# Reading a Minibinder Interface, Swap by Swap

The starting design is a helical minibinder of 89 residues, set against a heavy-metal-associated domain-containing protein from Neobacillus.

Starting design: SRREALARLIEILRRVIEAIEAGDAEEARRLIVEMRRFIDENGFEFPARDLPDVALEWLDAKEAGDPDALRLKHQVQNALRALQRMLAQ

Target, possibly a single domain of that protein: METRVLSIKNMANQQDADKVLKAIEHVWGYTQAEIDLSKGQAKYSYDEKMASSQDFEQAILDLGYEIRTQEELE

Predicted starting complex, target first:
Amino acid sequence: METRVLSIKNMANQQDADKVLKAIEHVWGYTQAEIDLSKGQAKYSYDEKMASSQDFEQAILDLGYEIRTQEELE
Amino acid sequence: SRREALARLIEILRRVIEAIEAGDAEEARRLIVEMRRFIDENGFEFPARDLPDVALEWLDAKEAGDPDALRLKHQVQNALRALQRMLAQ
């Protein structure tokens, strides 16, 4: 079980948050997620036997959002 | 066996992807129906139960020239990767 945090630059309102959460929930291996609109962040958990962080990143990128991973910020 | 069922689902899904990408809508629809039956017969649960609907949405979007087709394609490819990871366990 892995947990990751993504920064999502263009997520401005609850409608954006709902879209992001829905996309995360459709990734195979998803177990849990929380959206923090005030921080512009998505925190998600998944079964690493079924998924990788790139699967979630791609799902969010496909919605047209700009993301930054922790690796990219460091 | 469960592993044999996973391997066959992967095979059917690959053929679905090939047919959609080739623009062979008739073959794609036939294979999606086959995949749905296989999923039902083998008792696959969520998220696999939704896979035939996602594949059909991708096909329909692609035929309509809808830019959402790329997102739907990626969802189907994510399913393929997940199934392959499960088989590798």

The binder meets the target with its third and fourth helices. Its Pro47, Ala48, Leu51, Ala79, Ala82 and Leu83 gather around Trp28, a tryptophan on a target loop. Along helix 4, the binder also reaches the target's helical Asp55, Gln58 and Asp62, and a loop bearing Lys49 and Met50.

Every structure and outcome here comes from computer prediction, not from measurement. Each trial makes its swaps in the template, the best design so far, and is compared with it.

## Trial 1: Lysine in place of Arg81, tyrosine in place of Gln89

Problem: What do these swaps near the binder's C-terminus do?

Solution: The predicted effect is strongly negative. In the template, Arg81 forms a salt bridge with target Asp55 and Gln89 rests against target Lys49. Lysine keeps the charge but has less reach. The variant has no reliable pose, however, so neither swap can be singled out.

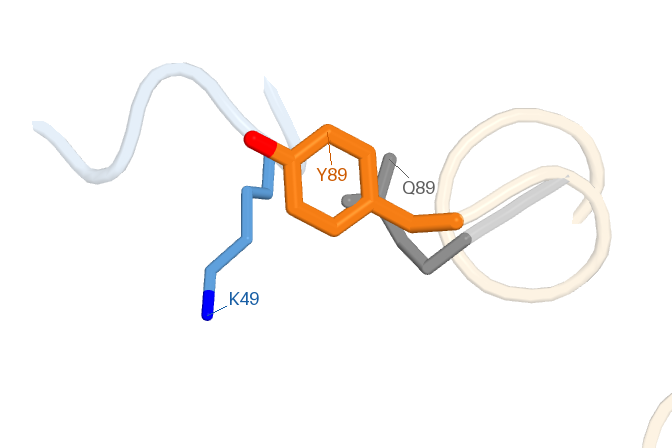
Tyrosine in place of Gln89 near target Lys49, with the old side chain gray, the new one orange and target residues blue. Throughout, dashed lines are the polar contacts of just the one model drawn; the text counts only contacts that most of the models share.

## Trial 2: Asparagine in place of His74

Problem: Can a smaller polar residue serve here on helix 4?

Solution: The swap is expected to reduce affinity sharply. His74 lies against target Gln58 and Asp62 and hydrogen-bonds to the latter. With asparagine, no dependable pose emerges, suggesting that the ring's reach and bonding geometry matter.

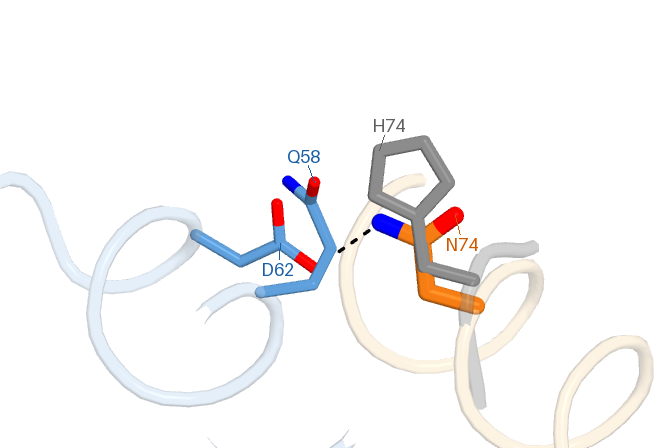
Asparagine in place of His74, with target Gln58 and Asp62.

## Trial 3: Glutamate in place of Val33

Problem: How does a negative charge on helix 2 fare?

Solution: The variant is predicted to bind better and becomes the template. Neither residue makes lasting contact with the target, so the interface offers no explanation. Glutamate generally suits helices better than valine, which might help the fold.

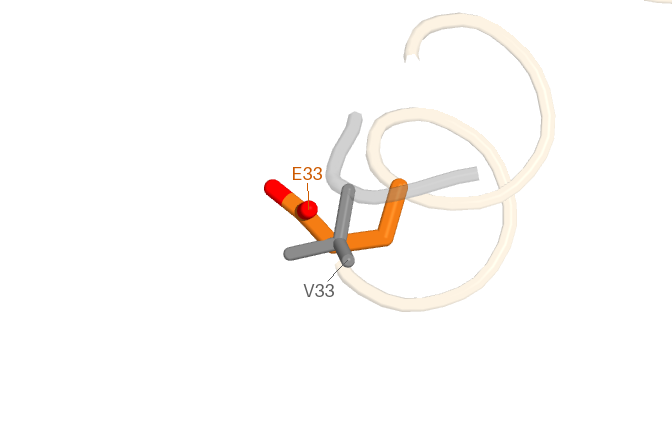
Glutamate in place of Val33, with no target residue close enough to draw.

## Trial 4: Proline in place of Glu45, histidine in place of Leu87

Problem: What follows from changing a loop and the end of helix 4?

Solution: This pair is expected to reduce affinity, and the template stays. Neither position steadily touches the target before or after, leaving the loss unexplained by contacts.

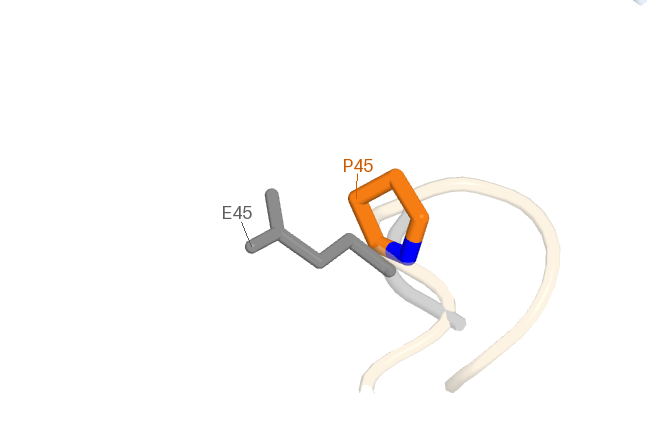
Proline in place of Glu45, with no target residue near enough to show.

## Trial 5: Tyrosine in place of Ala48, glutamine in place of Asn78

Problem: What happens with larger side chains on helices 3 and 4?

Solution: The predicted effect is positive, and both swaps enter the template. Gln78 preserves asparagine's hydrogen bond to the backbone of target Trp28. Longer by one carbon, it also packs against target Val27 and hydrogen-bonds to Asp55.

Where Ala48 only grazed target Trp28, Tyr48 lies against target Glu25 and Tyr30, while binder Pro47 and Leu51 leave the tryptophan. Either swap could account for the gain.

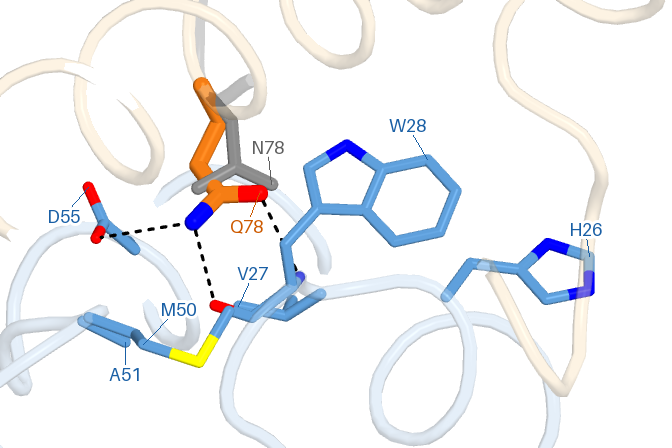
Glutamine in place of Asn78, with target residues including Val27, Trp28 and Asp55.

## Trial 6: Tryptophan in place of Leu51, phenylalanine in place of His74

Problem: How do these aromatic swaps on helices 3 and 4 fare?

Solution: The variant is predicted to bind much worse. Trp51 reaches target Trp28, which Leu51 does not in this template. Phe74 still meets target Gln58, but it cannot hydrogen-bond and loses Asp62. Together with trial 2, this hints that position 74 needs both a ring and polarity, though the tryptophan may share the blame.

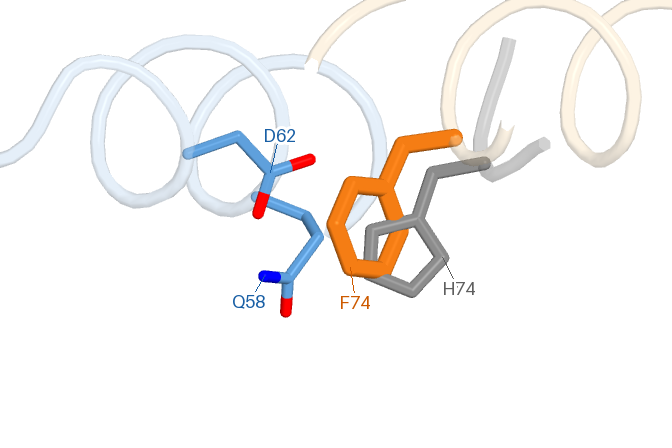
Phenylalanine in place of His74, with target Gln58 and Asp62.

## Trial 7: Alanine in place of Tyr48, histidine in place of Leu87

Problem: What if position 48 reverts while histidine returns at 87?

Solution: The combination is expected to enhance affinity and becomes the template. Tyrosine's contacts with target Glu25 and Tyr30 disappear, but binder Pro47 and Leu51 settle back onto target Trp28. Binder Arg85 gains a hydrogen bond to the backbone of target Glu48.

Alanine may let helix 3 sit closer around the tryptophan. His87 makes no stable target contact, and its contribution cannot be separated out.

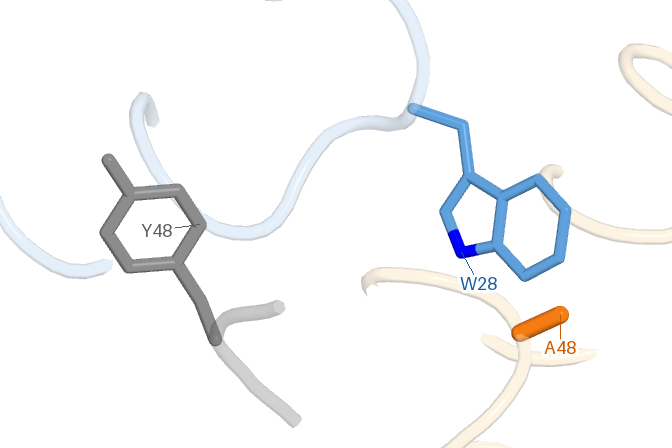
Alanine in place of Tyr48 beside target Trp28, with the old binder laid onto the new pose.

## Trial 8: Phenylalanine in place of Leu51, arginine in place of Ala79

Problem: What does added bulk at these helical positions do?

Solution: Predicted affinity falls steeply. Both positions stay on target Trp28, and Arg79 adds a hydrogen bond to the backbone of target His26, while binder Arg85 loses its bond to target Glu48. The larger side chains may distort an already snug fit.

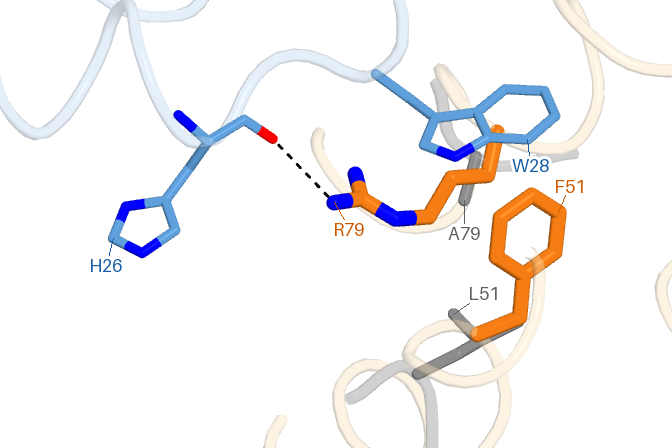
Arginine in place of Ala79 and phenylalanine in place of Leu51, with target His26 and Trp28.

## Trial 9: Glutamate in place of Ala79

Problem: How does an acidic residue fare midway along helix 4?

Solution: The predicted effect is negative. Glu79 keeps alanine's packing against target Trp28 and adds a hydrogen bond to it. Binder Arg85 shifts its bonding from target Glu48 to Met50 and Asp55. Like arginine, glutamate may be too large and too charged for this mostly nonpolar spot.

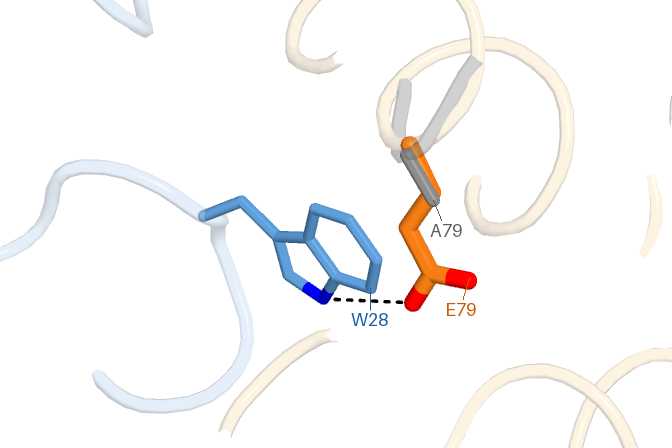
Glutamate in place of Ala79, beside target Trp28.

## Trial 10: Glutamine in place of Leu51, alanine in place of Arg85

Problem: What comes of making helix 3 more polar and trimming helix 4?

Solution: These swaps are expected to reduce affinity. Gln51 stays against target Trp28 and gains a hydrogen bond to it. Ala85 merely brushes target Lys49, giving up arginine's packing on Met50 and its bond to the Glu48 backbone. Either that weaker hold on the loop or the loss of greasy leucine could be responsible.

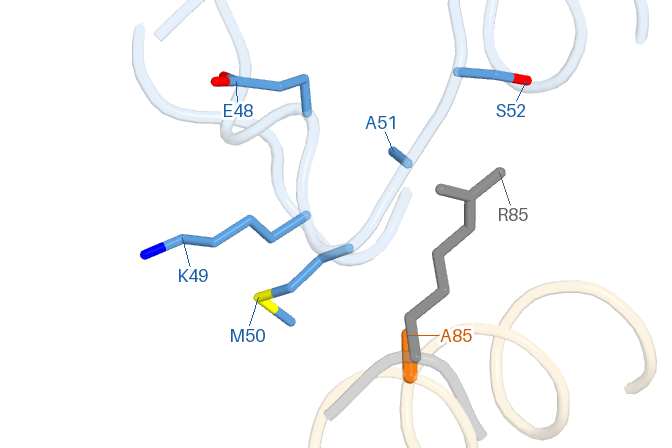
Alanine in place of Arg85, with the target stretch from Glu48 to Ser52.

## Trial 11: Arginine in place of Gln78, isoleucine in place of Leu83

Problem: How does helix 4 take an extra charge and a leucine isomer?

Solution: The variant is predicted to bind far worse. Arg78 turns toward the target helix, forming a salt bridge with Asp62 and a hydrogen bond to Gln58. It abandons glutamine's hydrogen bonds to target Asp55 and the Trp28 backbone, which is plausibly the costly step. Ile83 touches Trp28 as leucine did, but may also contribute.

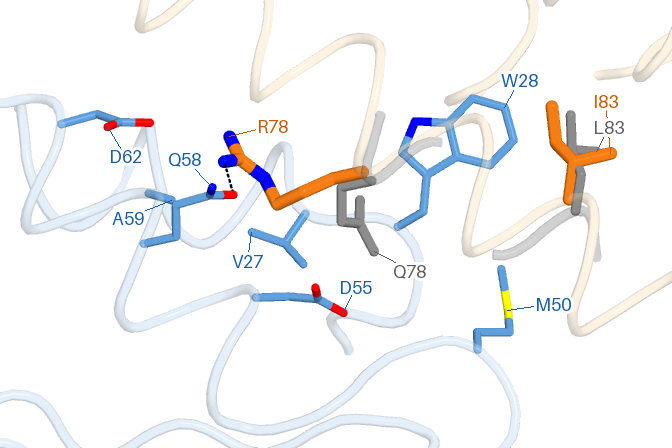
Arginine in place of Gln78 and isoleucine in place of Leu83, with target residues including Trp28, Asp55, Gln58 and Asp62.

## Trial 12: Lysine in place of Ala82, arginine in place of Leu83

Problem: What do neighboring positive charges on helix 4 do?

Solution: A large drop in affinity is predicted. Both original residues pack against target Trp28, and the variant finds no trustworthy pose. Long, charged side chains probably disrupt this nonpolar patch.

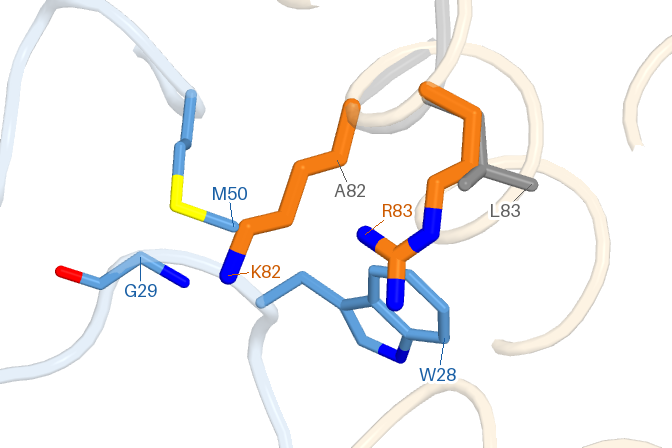
Lysine in place of Ala82 and arginine in place of Leu83, laid onto the earlier design's pose with target Trp28, Gly29 and Met50.

## Trial 13: Leucine in place of both Arg71 and Arg81

Problem: Can hydrophobic residues stand in for these helix 4 arginines?

Solution: The predicted effect is heavily negative. Arg71 packs against target Asp62 and Arg81 pairs with target Asp55, whereas the leucines hardly reach either. This acidic surface appears to prefer long, positive partners, even though binder Arg85 picks up a salt bridge to Asp55.

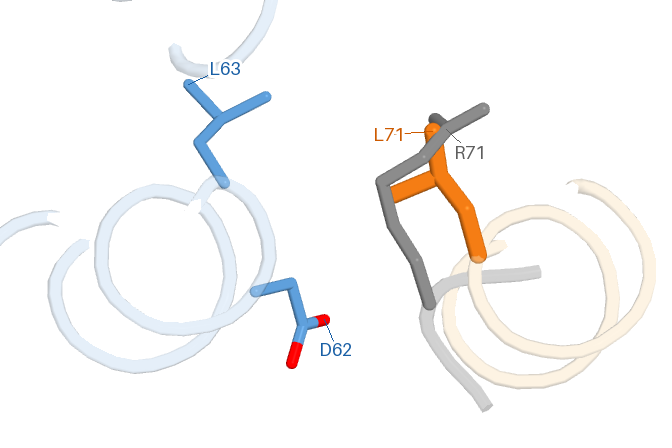
Leucine in place of Arg71, with target Asp62 and Leu63.

## Trial 14: Alanine in place of Pro47, glutamate in place of Gln89

Problem: What happens when helix 3 and the binder's last residue change together?

Solution: Affinity is expected to fall greatly. Ala47 still touches target Trp28, while Glu89 loses glutamine's contact with target Lys49 despite their opposite charges. Proline's rigidity may help shape helix 3, but these modest contact changes do not explain so large a loss.

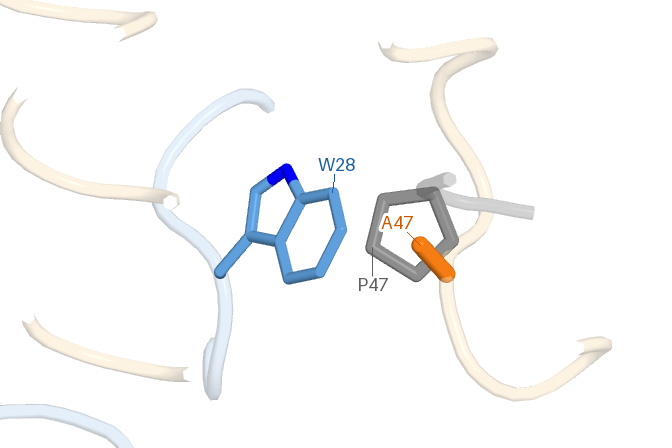
Alanine in place of Pro47, beside target Trp28.

## Trial 15: Isoleucine in place of Ala48, tyrosine in place of Arg71

Problem: How do a branched residue on helix 3 and a ring on helix 4 fare?

Solution: This variant is predicted to bind much worse. Ile48 packs more fully on target Trp28 than alanine does. Tyr71 leaves target Asp62 to hydrogen-bond with His26, and binder His74 loses target Gln58. Weakened contact with the acidic helix would echo trial 13, though crowding at position 48 is also possible.

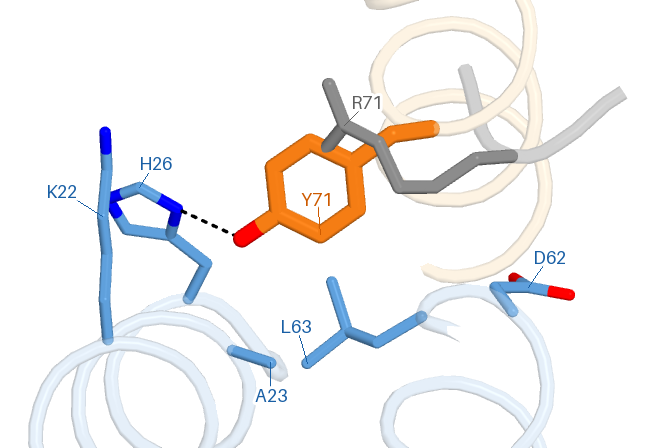
Tyrosine in place of Arg71, with target residues including His26 and Asp62.

## Trial 16: Glycine in place of Ala82

Problem: What does removing a single methyl group from helix 4 do?

Solution: It is expected to reduce affinity severely. Ala82 packs against target Trp28, while Gly82 loses that contact and only skims target Met50. Glycine likely leaves a gap and may also loosen the helix.

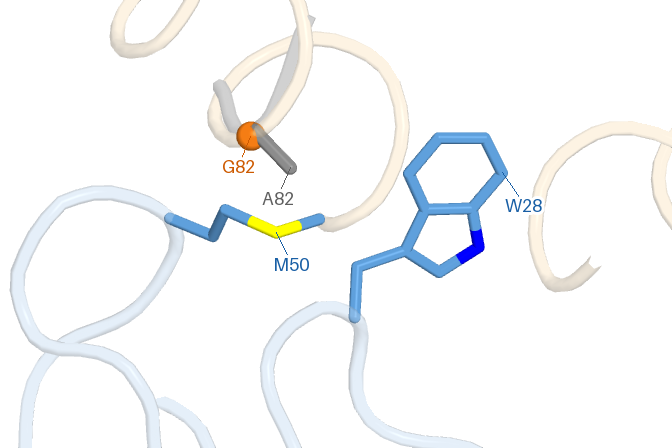
Glycine in place of Ala82, with target Trp28 and Met50.

## The final design

The best design is the template from trial 7: SRREALARLIEILRRVIEAIEAGDAEEARRLIEEMRRFIDENGFEFPARDLPDVALEWLDAKEAGDPDALRLKHQVQQALRALQRMHAQ

It carries glutamate in place of Val33, glutamine in place of Asn78 and histidine in place of Leu87. It is predicted to bind far better than the start, with a confidently modelled interface.

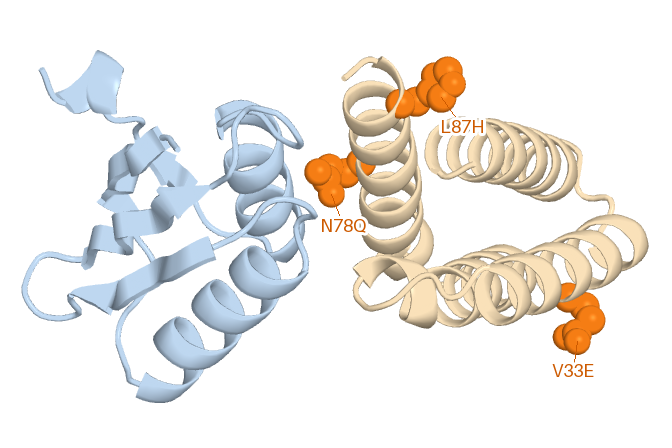
The final complex, with the target pale blue, the binder pale orange and side chains that differ from the start as orange spheres.

## What this target wants from a binder

The predictions favor a close, nonpolar cradle for target Trp28, built from binder Pro47, Leu51, Ala79, Ala82 and Leu83, with a small alanine nearby at 48. Beside it, they favor glutamine at 78, linking the target's Trp28 backbone to Asp55.

Facing the acidic target helix, the preferred binder residues are histidine at 74 and arginines at 71 and 81. Binder Arg85, Met86 and Gln89 cover the target loop from Glu48 to Met50. Away from the interface, glutamate at 33 is favored over valine.

The predictions argue against adding bulk or charge to the cradle, putting glycine at 82, or giving up the polar contacts with target Asp55 and Asp62. Many of these preferences rest on paired swaps, and the clearest individual evidence is at binder positions 33, 74, 79 and 82.